# Mutating a nanobody against a BlaI/MecI/CopY regulator

The target is a BlaI/MecI/CopY family transcriptional regulator from Paenibacillus, possibly a single domain of it: MSVKRMYLNEEGLNRFFGSLEAQIMEIIWEHNRITIKEVQSLLDDDLSFNAVMTVMNRLIEKGHLKKATIGKGRARQSYFEPVQSKEEFITEQTKTVTVGLINDYGNLMVNHMVDAMQQADPQLMKLLESRLNEWKKNRHDNH

The starting nanobody, numbered sequentially along its chain: DVQLQASGGGSVQAGGSLRLSCVASQNLADFSLVGWYRQVPGSQRERVALIFDRYLKYAGSVEGRFTISRDNAKNSIYLQMNNLKPEDSAVYYCRALAGQEYWGQGTQVTVSS

A model of the two together, with the target as the first chain:
């Protein structure tokens, strides 16, 4: 599920979520099935049940959480689960942003990516080279 | 109904140790979360330590000094408190959560300087 808004000056999950939403998503991604009261217990801030419930319902409305039920009959219990794993979420967000920028600003985006990779992590340049070589081989081999 | 009986409090000089125990009336394995909280009169109850599944969480002020554990065979939750300080003085409450939350009656810990 793609977010509708990204906070470019923030770090990590705060690029995609407000501070409390990010803390809640981290807890839920760590535990996978969890109740509102369990989330409340794990949060660093002393928040009311209703405050935690409000944020979790907002995350459901945004499509990041879903309610799940375990058990049968009178033993049924309702839990919250992430719609995507943390890895799946990050992969989708990075893909969506990258595709959008390439579609709108292709040549500029390529130049900026190379410049950023050279400054940030030399191993990213090696990864890019490897992926280009694989692409070249696949075009040849598919003939 | 679940009953939690806390014990092990008392008076100790700074630098001393105490071990708190909490015995549950039901199978402790049925609880997703167990923990210890403390309260000083006039303040809100604060989390000291908890176990959720295999995850352990401690208050920063007690990390390295306190150890929470559970023994499902004895239906017991423990808090080993080492290197106690006067600011650790409080009523300590055990907690267990399985859909509903349950609290022990509390046990007083007093640390003199």
């Amino acid at each position: 599920m793609s977010v509708k808004r990204m906070y470019l000056n923030e770090e990590g999950l705060n690029r995609f979520f407000g501070s409390l939403e990010a803390q809640i998503m981290e807890i839920i991604w760590e535990h996978n099935r969890i109740t509102i009261k369990e989330v409340q217990s794990l949060l660093d801030d002393d928040l009311s049940f209703n405050a935690v419930m409000t944020v979790m319902n907002r995350l459901i409305e945004k499509g990041h959480l879903k309610k799940a039920t375990i058990g049968k009959g009178r033993a049924r219990q309702s839990y919250f689960e992430p719609v995507q794993s943390k890895e799946e979420f990050i992969t989708e967000q990075t893909k969506t942003v990258t595709v959008g920028l390439i579609n709108d600003y292709g040549n500029l985006m390529v130049n900026h990516m190379v410049d950023a990779m050279q400054q940030a992590d030399p191993q990213l340049m090696k990864l890019l080279e490897s992926r280009l070589n694989e692409w070249k081989k696949n075009r040849h081999d598919n003939h | 109904d679940v009953q939690l009986q806390a014990s092990g409090g008392g008076s100790v000089q700074a630098g001393g140790s105490l071990r708190l125990s909490c015995v549950a009336s039901q199978n402790l394995a049925d609880f997703s979360l167990v923990g210890w909280y403390r309260q000083v009169p006039g303040s809100q109850r604060e989390r000291v330590a908890l176990i959720f599944d295999r995850y352990l969480k401690y208050a920063g002020s007690v990390e390295g000094r306190f150890t929470i554990s559970r023994d499902n065979a004895k239906n017991s939750i423990y808090l080993q408190m080492n290197n106690l300080k006067p600011e650790d003085s409080a009523v300590y409450y055990c907690r267990a959560l399985a859909g509903q939350e349950y609290w022990g009656q509390g046990t007083q810990v007093t640390v003199s300087s």

All structures and outcomes here are computed predictions, with nothing measured in a lab.

## Candidate 1: S32H

Would S32H, in the binder's CDR1, be a gain or a loss for binding to the target?

Prediction: Neither one. Serine donates a hydrogen bond to E38 on a target helix, whereas histidine only grazes that glutamate. The bond disappears at no evident cost, which suggests it contributes little. The starting design remains the parent sequence, meaning the best design so far and the one that receives the next mutation.

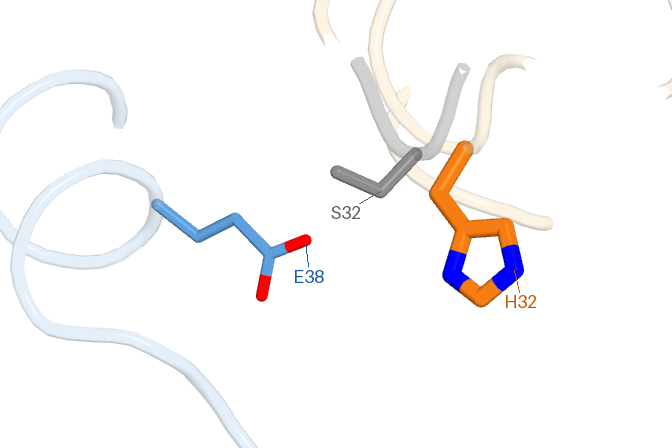
S32H beside target E38, with the old side chain in gray, the new one in orange and the target in blue. Here and below, any dashes link polar atoms that lie close in one sampled model; the discussion ignores those that don't recur across predictions.

## Candidate 2: Y55V and R95L

Do Y55V in CDR2 and R95L in CDR3 together compromise binding relative to the parent sequence?

Prediction: Yes, they are expected to compromise it. In the parent, binder Y55 rests against target H31 and L42, and binder R95 hydrogen-bonds to target S41. Valine has less reach than tyrosine, and leucine's side chain cannot form that bond. The candidate cannot be placed reliably on the target, so either change could be responsible, and neither is kept.

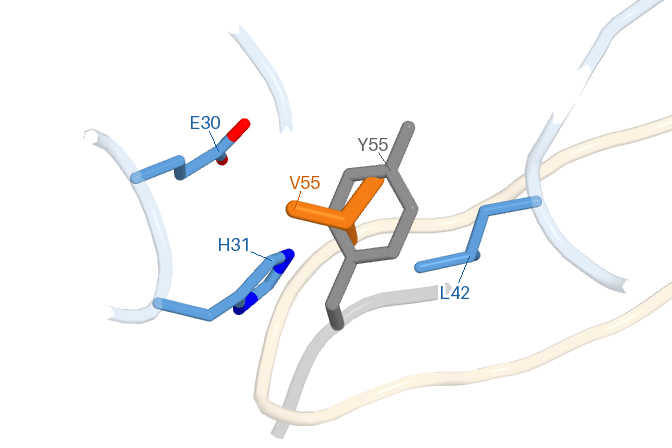
Y55V with target E30, H31 and L42.

## Candidate 3: L50Y

Is L50Y, in CDR2, likely to improve, impair or maintain binding?

Prediction: It likely impairs binding severely. Binder L50 makes a hydrophobic contact with target L42, leucine against leucine. With tyrosine, no dependable arrangement of the complex emerges. A long, rigid ring with a polar tip may not fit where leucine sits, and L50 stays.

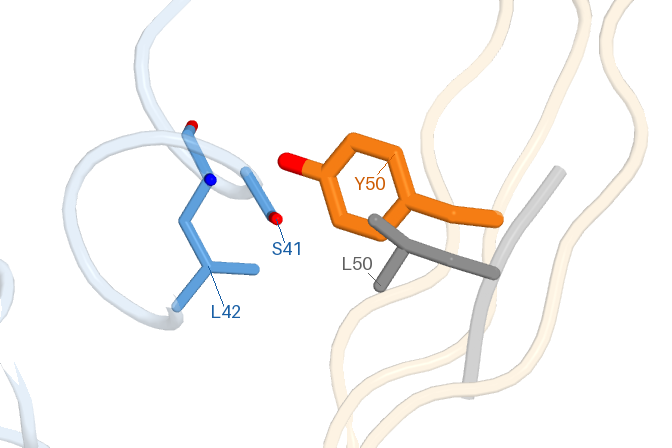
L50Y with target S41 and L42.

## Candidate 4: Y55H

Imagine a binder that differs from the parent sequence only by Y55H. How would its affinity compare?

Prediction: Its computed affinity is roughly unchanged. Tyrosine lies against target H31 and L42, while the smaller histidine ring retains only H31. Reaching L42 from this position therefore seems dispensable. With no advantage, the mutation is set aside.

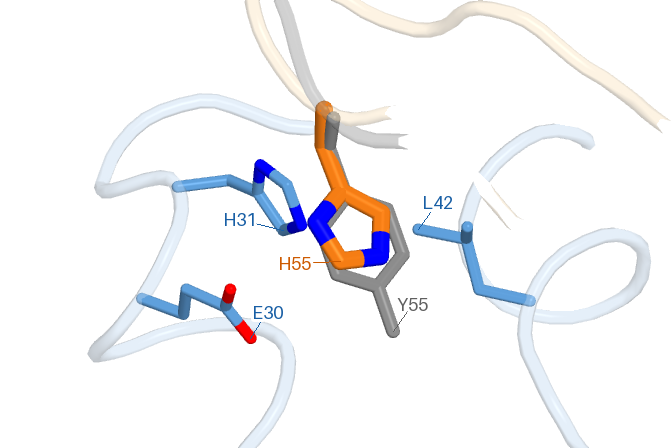
Y55H with target E30, H31 and L42.

## Candidate 5: L50M

Would L50M be a gain or a loss for binding?

Prediction: A large loss in modelled binding. Methionine is hydrophobic like the leucine that meets target L42, yet the binder's placement becomes uncertain. Together with L50Y, this suggests that the site needs leucine's compact, branched shape as well as its nonpolar character. The parent keeps L50.

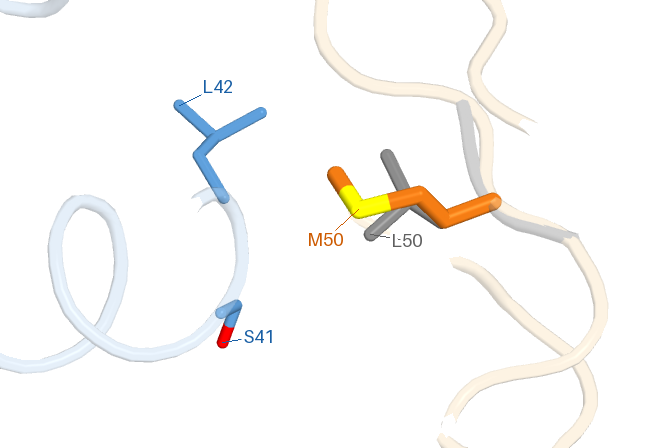
L50M with target S41 and L42.

## Candidate 6: F52S

Does F52S, in CDR2, compromise binding relative to the parent sequence?

Prediction: Yes, it is predicted to compromise it badly. The binder's F52 ring spans target H31, I34, E38 and L42, and the serine version finds no convincing position on the target. A small polar side chain probably leaves this broad patch uncovered, so F52 is retained.

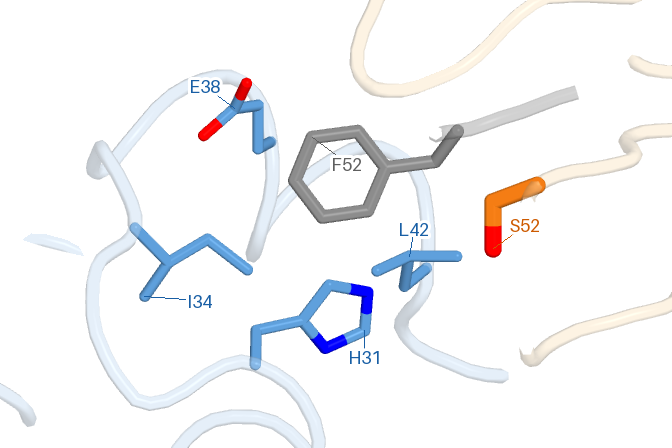
F52S with target H31, I34, E38 and L42.

## Candidate 7: Y55F

Should Y55F be expected to improve, impair or maintain binding?

Prediction: It likely maintains binding. Phenylalanine sits against target H31 and L42 just as tyrosine does, so the hydroxyl appears unnecessary. As with histidine, another aromatic ring serves about equally well. The parent sequence is unchanged.

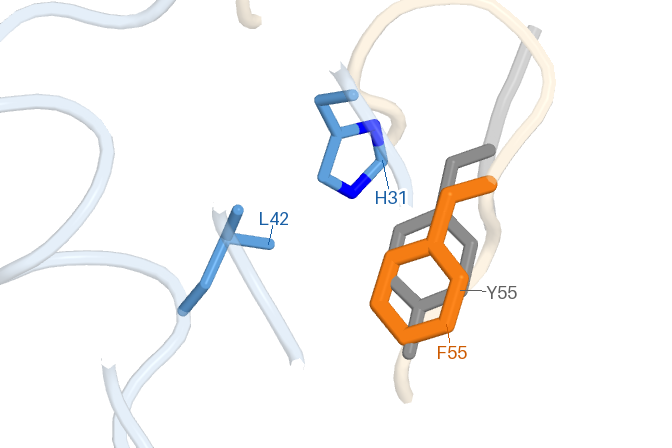
Y55F with target H31 and L42.

## Candidate 8: R95S

Suppose R95S is the only difference from the parent sequence. How would affinity compare?

Prediction: Expected affinity is lower than the parent's. Arginine reaches from CDR3 to hydrogen-bond with target S41. Serine can also form hydrogen bonds but is probably too short to bridge this gap, although the modelled complex is too uncertain to confirm that. R95 stays.

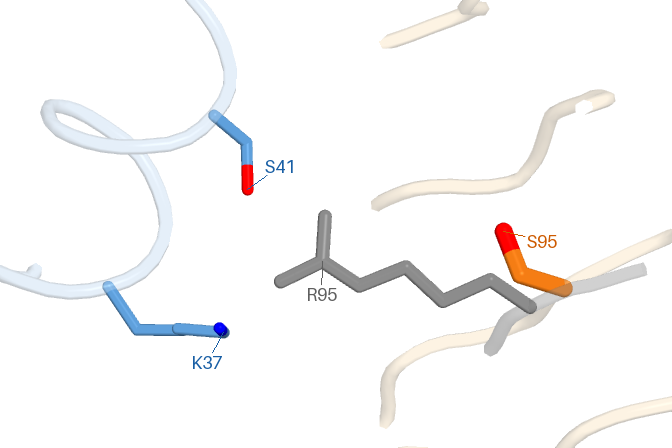
R95S with target K37 and S41.

## Candidate 9: A98G

Would A98G, in CDR3, be a gain or a loss for binding?

Prediction: A computed gain. Alanine has no consistent contact with the target, and glycine merely brushes target Q77, so the contacts do not explain the result. Glycine's greater backbone freedom may let the loop settle more comfortably. A98G becomes part of the parent sequence.

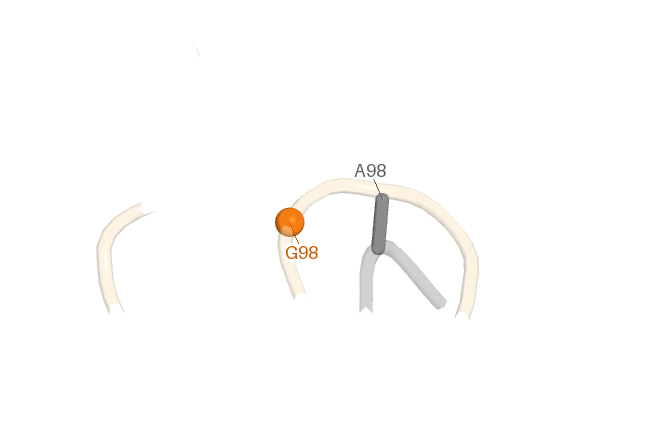
A98G, with no target residue close enough to be drawn.

## Candidate 10: R95G and L97F

Does pairing R95G with L97F in CDR3 compromise binding relative to the new parent sequence?

Prediction: Yes, modelled binding suffers greatly. Glycine removes the side chain that bonds to target S41, while phenylalanine adds bulk where binder L97 lies against target K37 and E38. No trustworthy binding geometry results. Losing R95 is unfavorable in candidate 8, so L97F cannot be judged from this pair. Both are dropped.

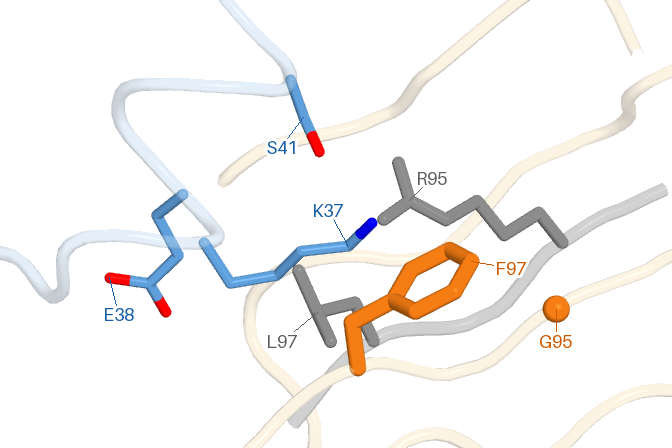
L97F and R95G with target K37, E38 and S41.

## Candidate 11: L33I and L97V

Are L33I in CDR1 and L97V in CDR3 together likely to improve, impair or maintain binding?

Prediction: They likely impair it. Binder position 33 goes from a glancing contact with target S41 to resting against target E38. Meanwhile, the shorter valine at binder position 97 gives up leucine's fit against target K37 and E38 and only skims K37. That loss plausibly outweighs the new contact, though neither mutation is tried alone. Neither is carried forward.

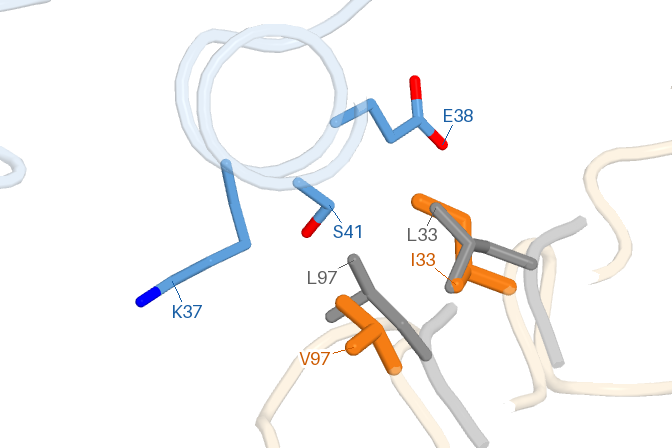
L97V and L33I with target K37, E38 and S41.

## Candidate 12: S32N and G99V

Picture the parent sequence with just S32N in CDR1 and G99V in CDR3 added. How would its affinity compare?

Prediction: Predicted affinity is higher than the parent's. Binder G99 hardly reaches target Q77, but valine settles against both A75 and Q77 of the target, and binder G98 gains a backbone hydrogen bond to Q77. Binder N32 loses serine's hydrogen bond to target E38 and keeps only a faint contact. The added CDR3 contacts offer a plausible explanation, but the gain belongs to the pair, and both mutations join the parent sequence.

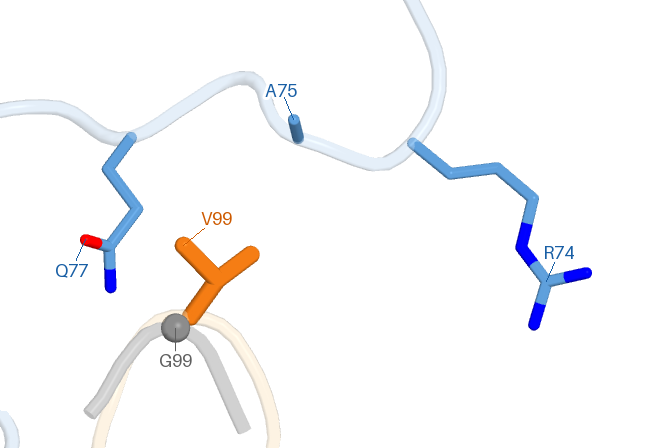
G99V with target R74, A75 and Q77.

## Candidate 13: R95Y

Would R95Y be a gain or a loss for binding?

Prediction: An expected loss. Tyrosine trades arginine's hydrogen bond to target S41 for marginal contact with target K37 and S41, and binder L50 parts from target L42. Binder L33 now meets target E38, and framework residue R47 bonds to the backbone of target D44, but these additions apparently do not compensate. The parent keeps R95.

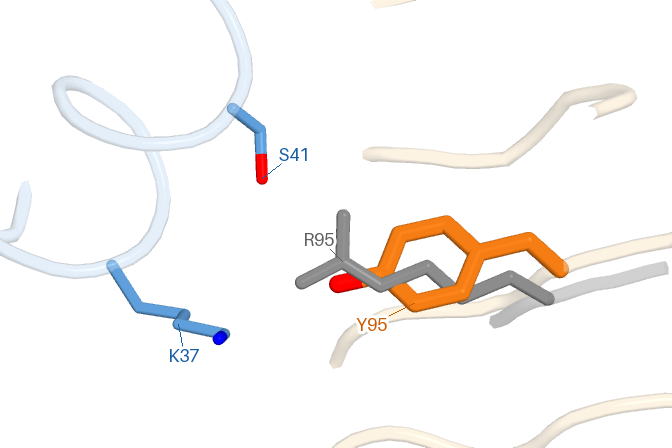
R95Y with target K37 and S41.

## Candidate 14: D53R

Does D53R, in CDR2, compromise binding relative to the parent sequence?

Prediction: No, it is a predicted improvement. Aspartate makes no lasting contact, whereas arginine hydrogen-bonds to the backbone of target H31 and R33, where a helix gives way to a loop. Arginine's length and hydrogen-bond donors probably suit exposed carbonyl oxygens there, which a short, negative aspartate cannot satisfy. D53R enters the parent sequence.

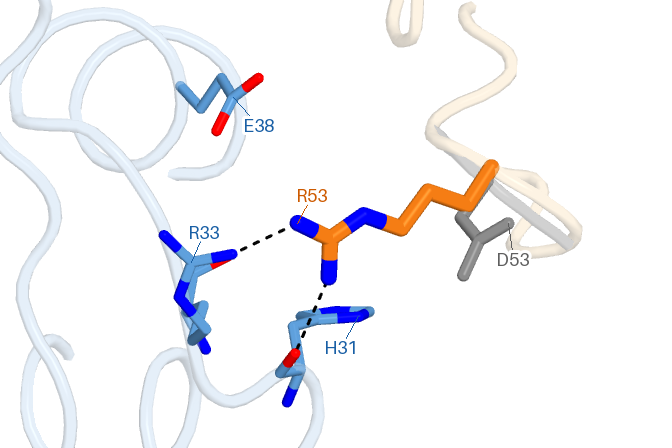
D53R with target H31, R33 and E38.

## Candidate 15: L50K and G98N

Is the combination of L50K and G98N likely to improve, impair or maintain binding?

Prediction: It likely impairs binding severely. Lysine brings a charge to where binder L50 rests on target S41 and L42, and asparagine replaces the flexible glycine near target Q77. The complex is too poorly defined to show new contacts. The result fits the earlier sensitivity of position 50, but G98N may also contribute. Both are discarded.

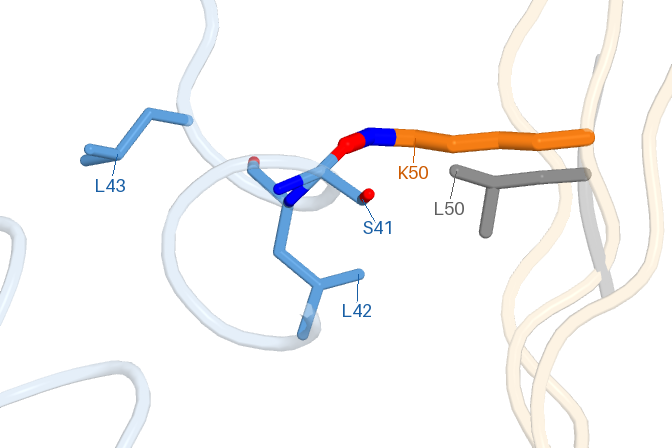
L50K with target S41, L42 and L43.

## Candidate 16: R95A

Imagine changing the parent sequence only by R95A. How would its affinity compare?

Prediction: Computed affinity is far lower. Alanine loses the bond to target S41 and has no stable contact of its own. Binder L50 also separates from target L42, and binder L97 from target K37 and E38. New contacts form, from binder L33 to target E38 and S41 and from binder R47 to the backbone of target D45, without rescuing the design. R95 appears to help seat its neighbors on the helix, and it stays.

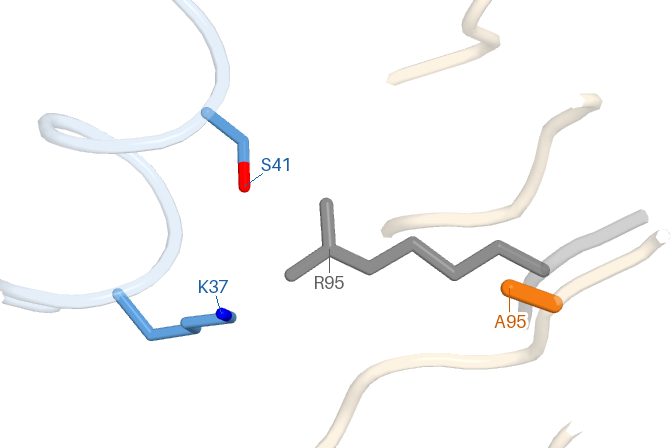
R95A with target K37 and S41.

## Candidate 17: F52I

Would F52I be a gain or a loss for binding?

Prediction: A loss in modelled binding. Isoleucine holds on to target E38 and L42 but no longer covers H31 or I34. Binder L50 and Y55 both lose target L42, with Y55 picking up target E30. Binder R53 exchanges its bond to the target H31 backbone for a salt bridge with E38, and binder R47 gains a bond to the target L42 backbone. Branching close to the backbone may make isoleucine a poor fit that unsettles the surrounding packing. F52 is kept.

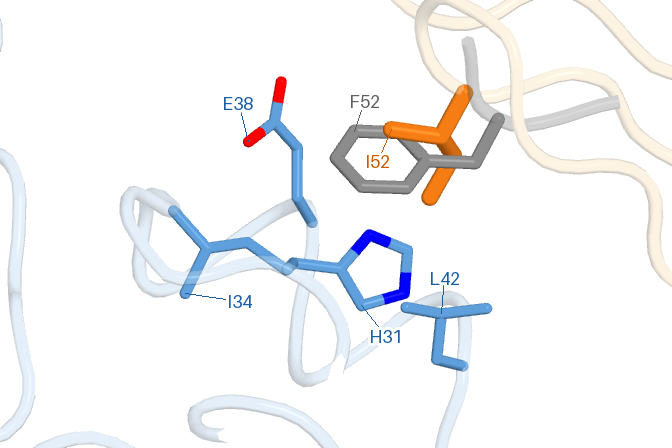
F52I with target H31, I34, E38 and L42.

## Candidate 18: F52L

Does F52L compromise binding relative to the parent sequence?

Prediction: No, it is expected to match the parent. Leucine loses target I34 but still covers H31, E38 and L42. Binder R53 swaps its bonds to the target backbone for a salt bridge with target E38, while binder L97 loses contact with that glutamate. Compared with serine and isoleucine, leucine may succeed because it offers a hydrophobic surface that still reaches target H31. With no gain, the parent retains F52.

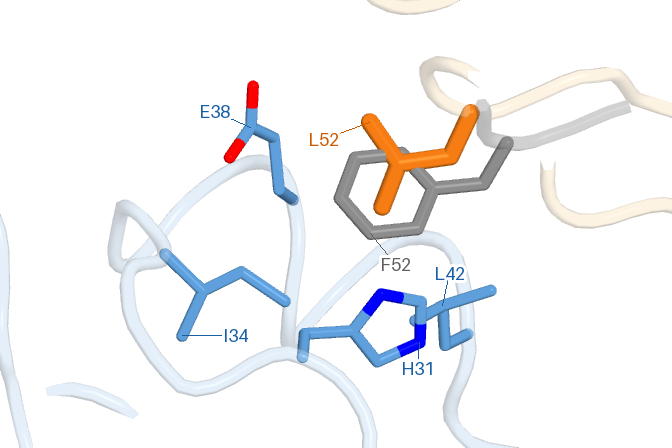
F52L with target H31, I34, E38 and L42.

## Which design comes out best?

Candidate 14 does, carrying S32N, D53R, A98G and G99V. Its predicted binding is far better than the starting design's, although confidence in the modelled interface is only moderate.

Its sequence: DVQLQASGGGSVQAGGSLRLSCVASQNLADFNLVGWYRQVPGSQRERVALIFRRYLKYAGSVEGRFTISRDNAKNSIYLQMNNLKPEDSAVYYCRALGVQEYWGQGTQVTVSS

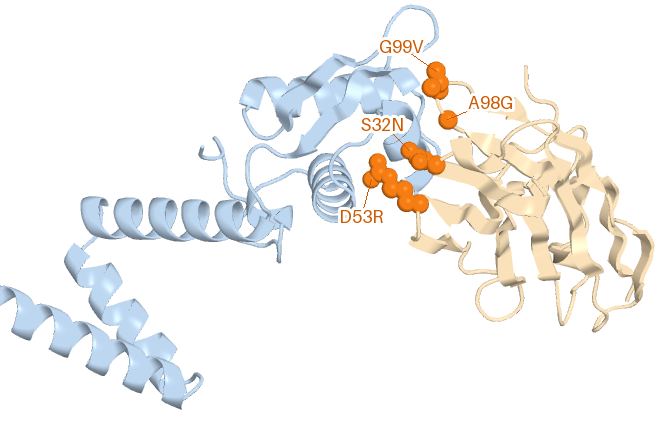
The whole final complex, with the target in pale blue, the binder in pale orange and the side chains that differ from the start as orange spheres.

## What does this target want from a binder?

The predictions favor a close fit to the target's helical surface at H31, K37, E38, S41 and L42, carried mainly by binder positions 50, 52 and 95. They prefer leucine at 50, phenylalanine or leucine at 52, and arginine at 95 to reach target S41. Position 55 accepts tyrosine, phenylalanine or histidine. Leucine looks suitable at 97, though its replacements appear only in paired mutations.

Around that core, the predictions favor extra reach: arginine at binder position 53 for the backbone of target H31 and R33, and glycine at 98 followed by valine at 99 near target A75 and Q77. The valine's benefit is seen only alongside S32N. Other polar contacts in the final model are never varied, so their importance is untested. Binder R47 and K57 form salt bridges with target D44, and R47 also bonds to the backbone of target S41 and L43. Binder Q100 bonds to target R74, and binder E101 pairs with target K37.

The predictions argue against replacing the binder's R95, putting serine or isoleucine at 52, or changing L50, even to a residue as similar as methionine.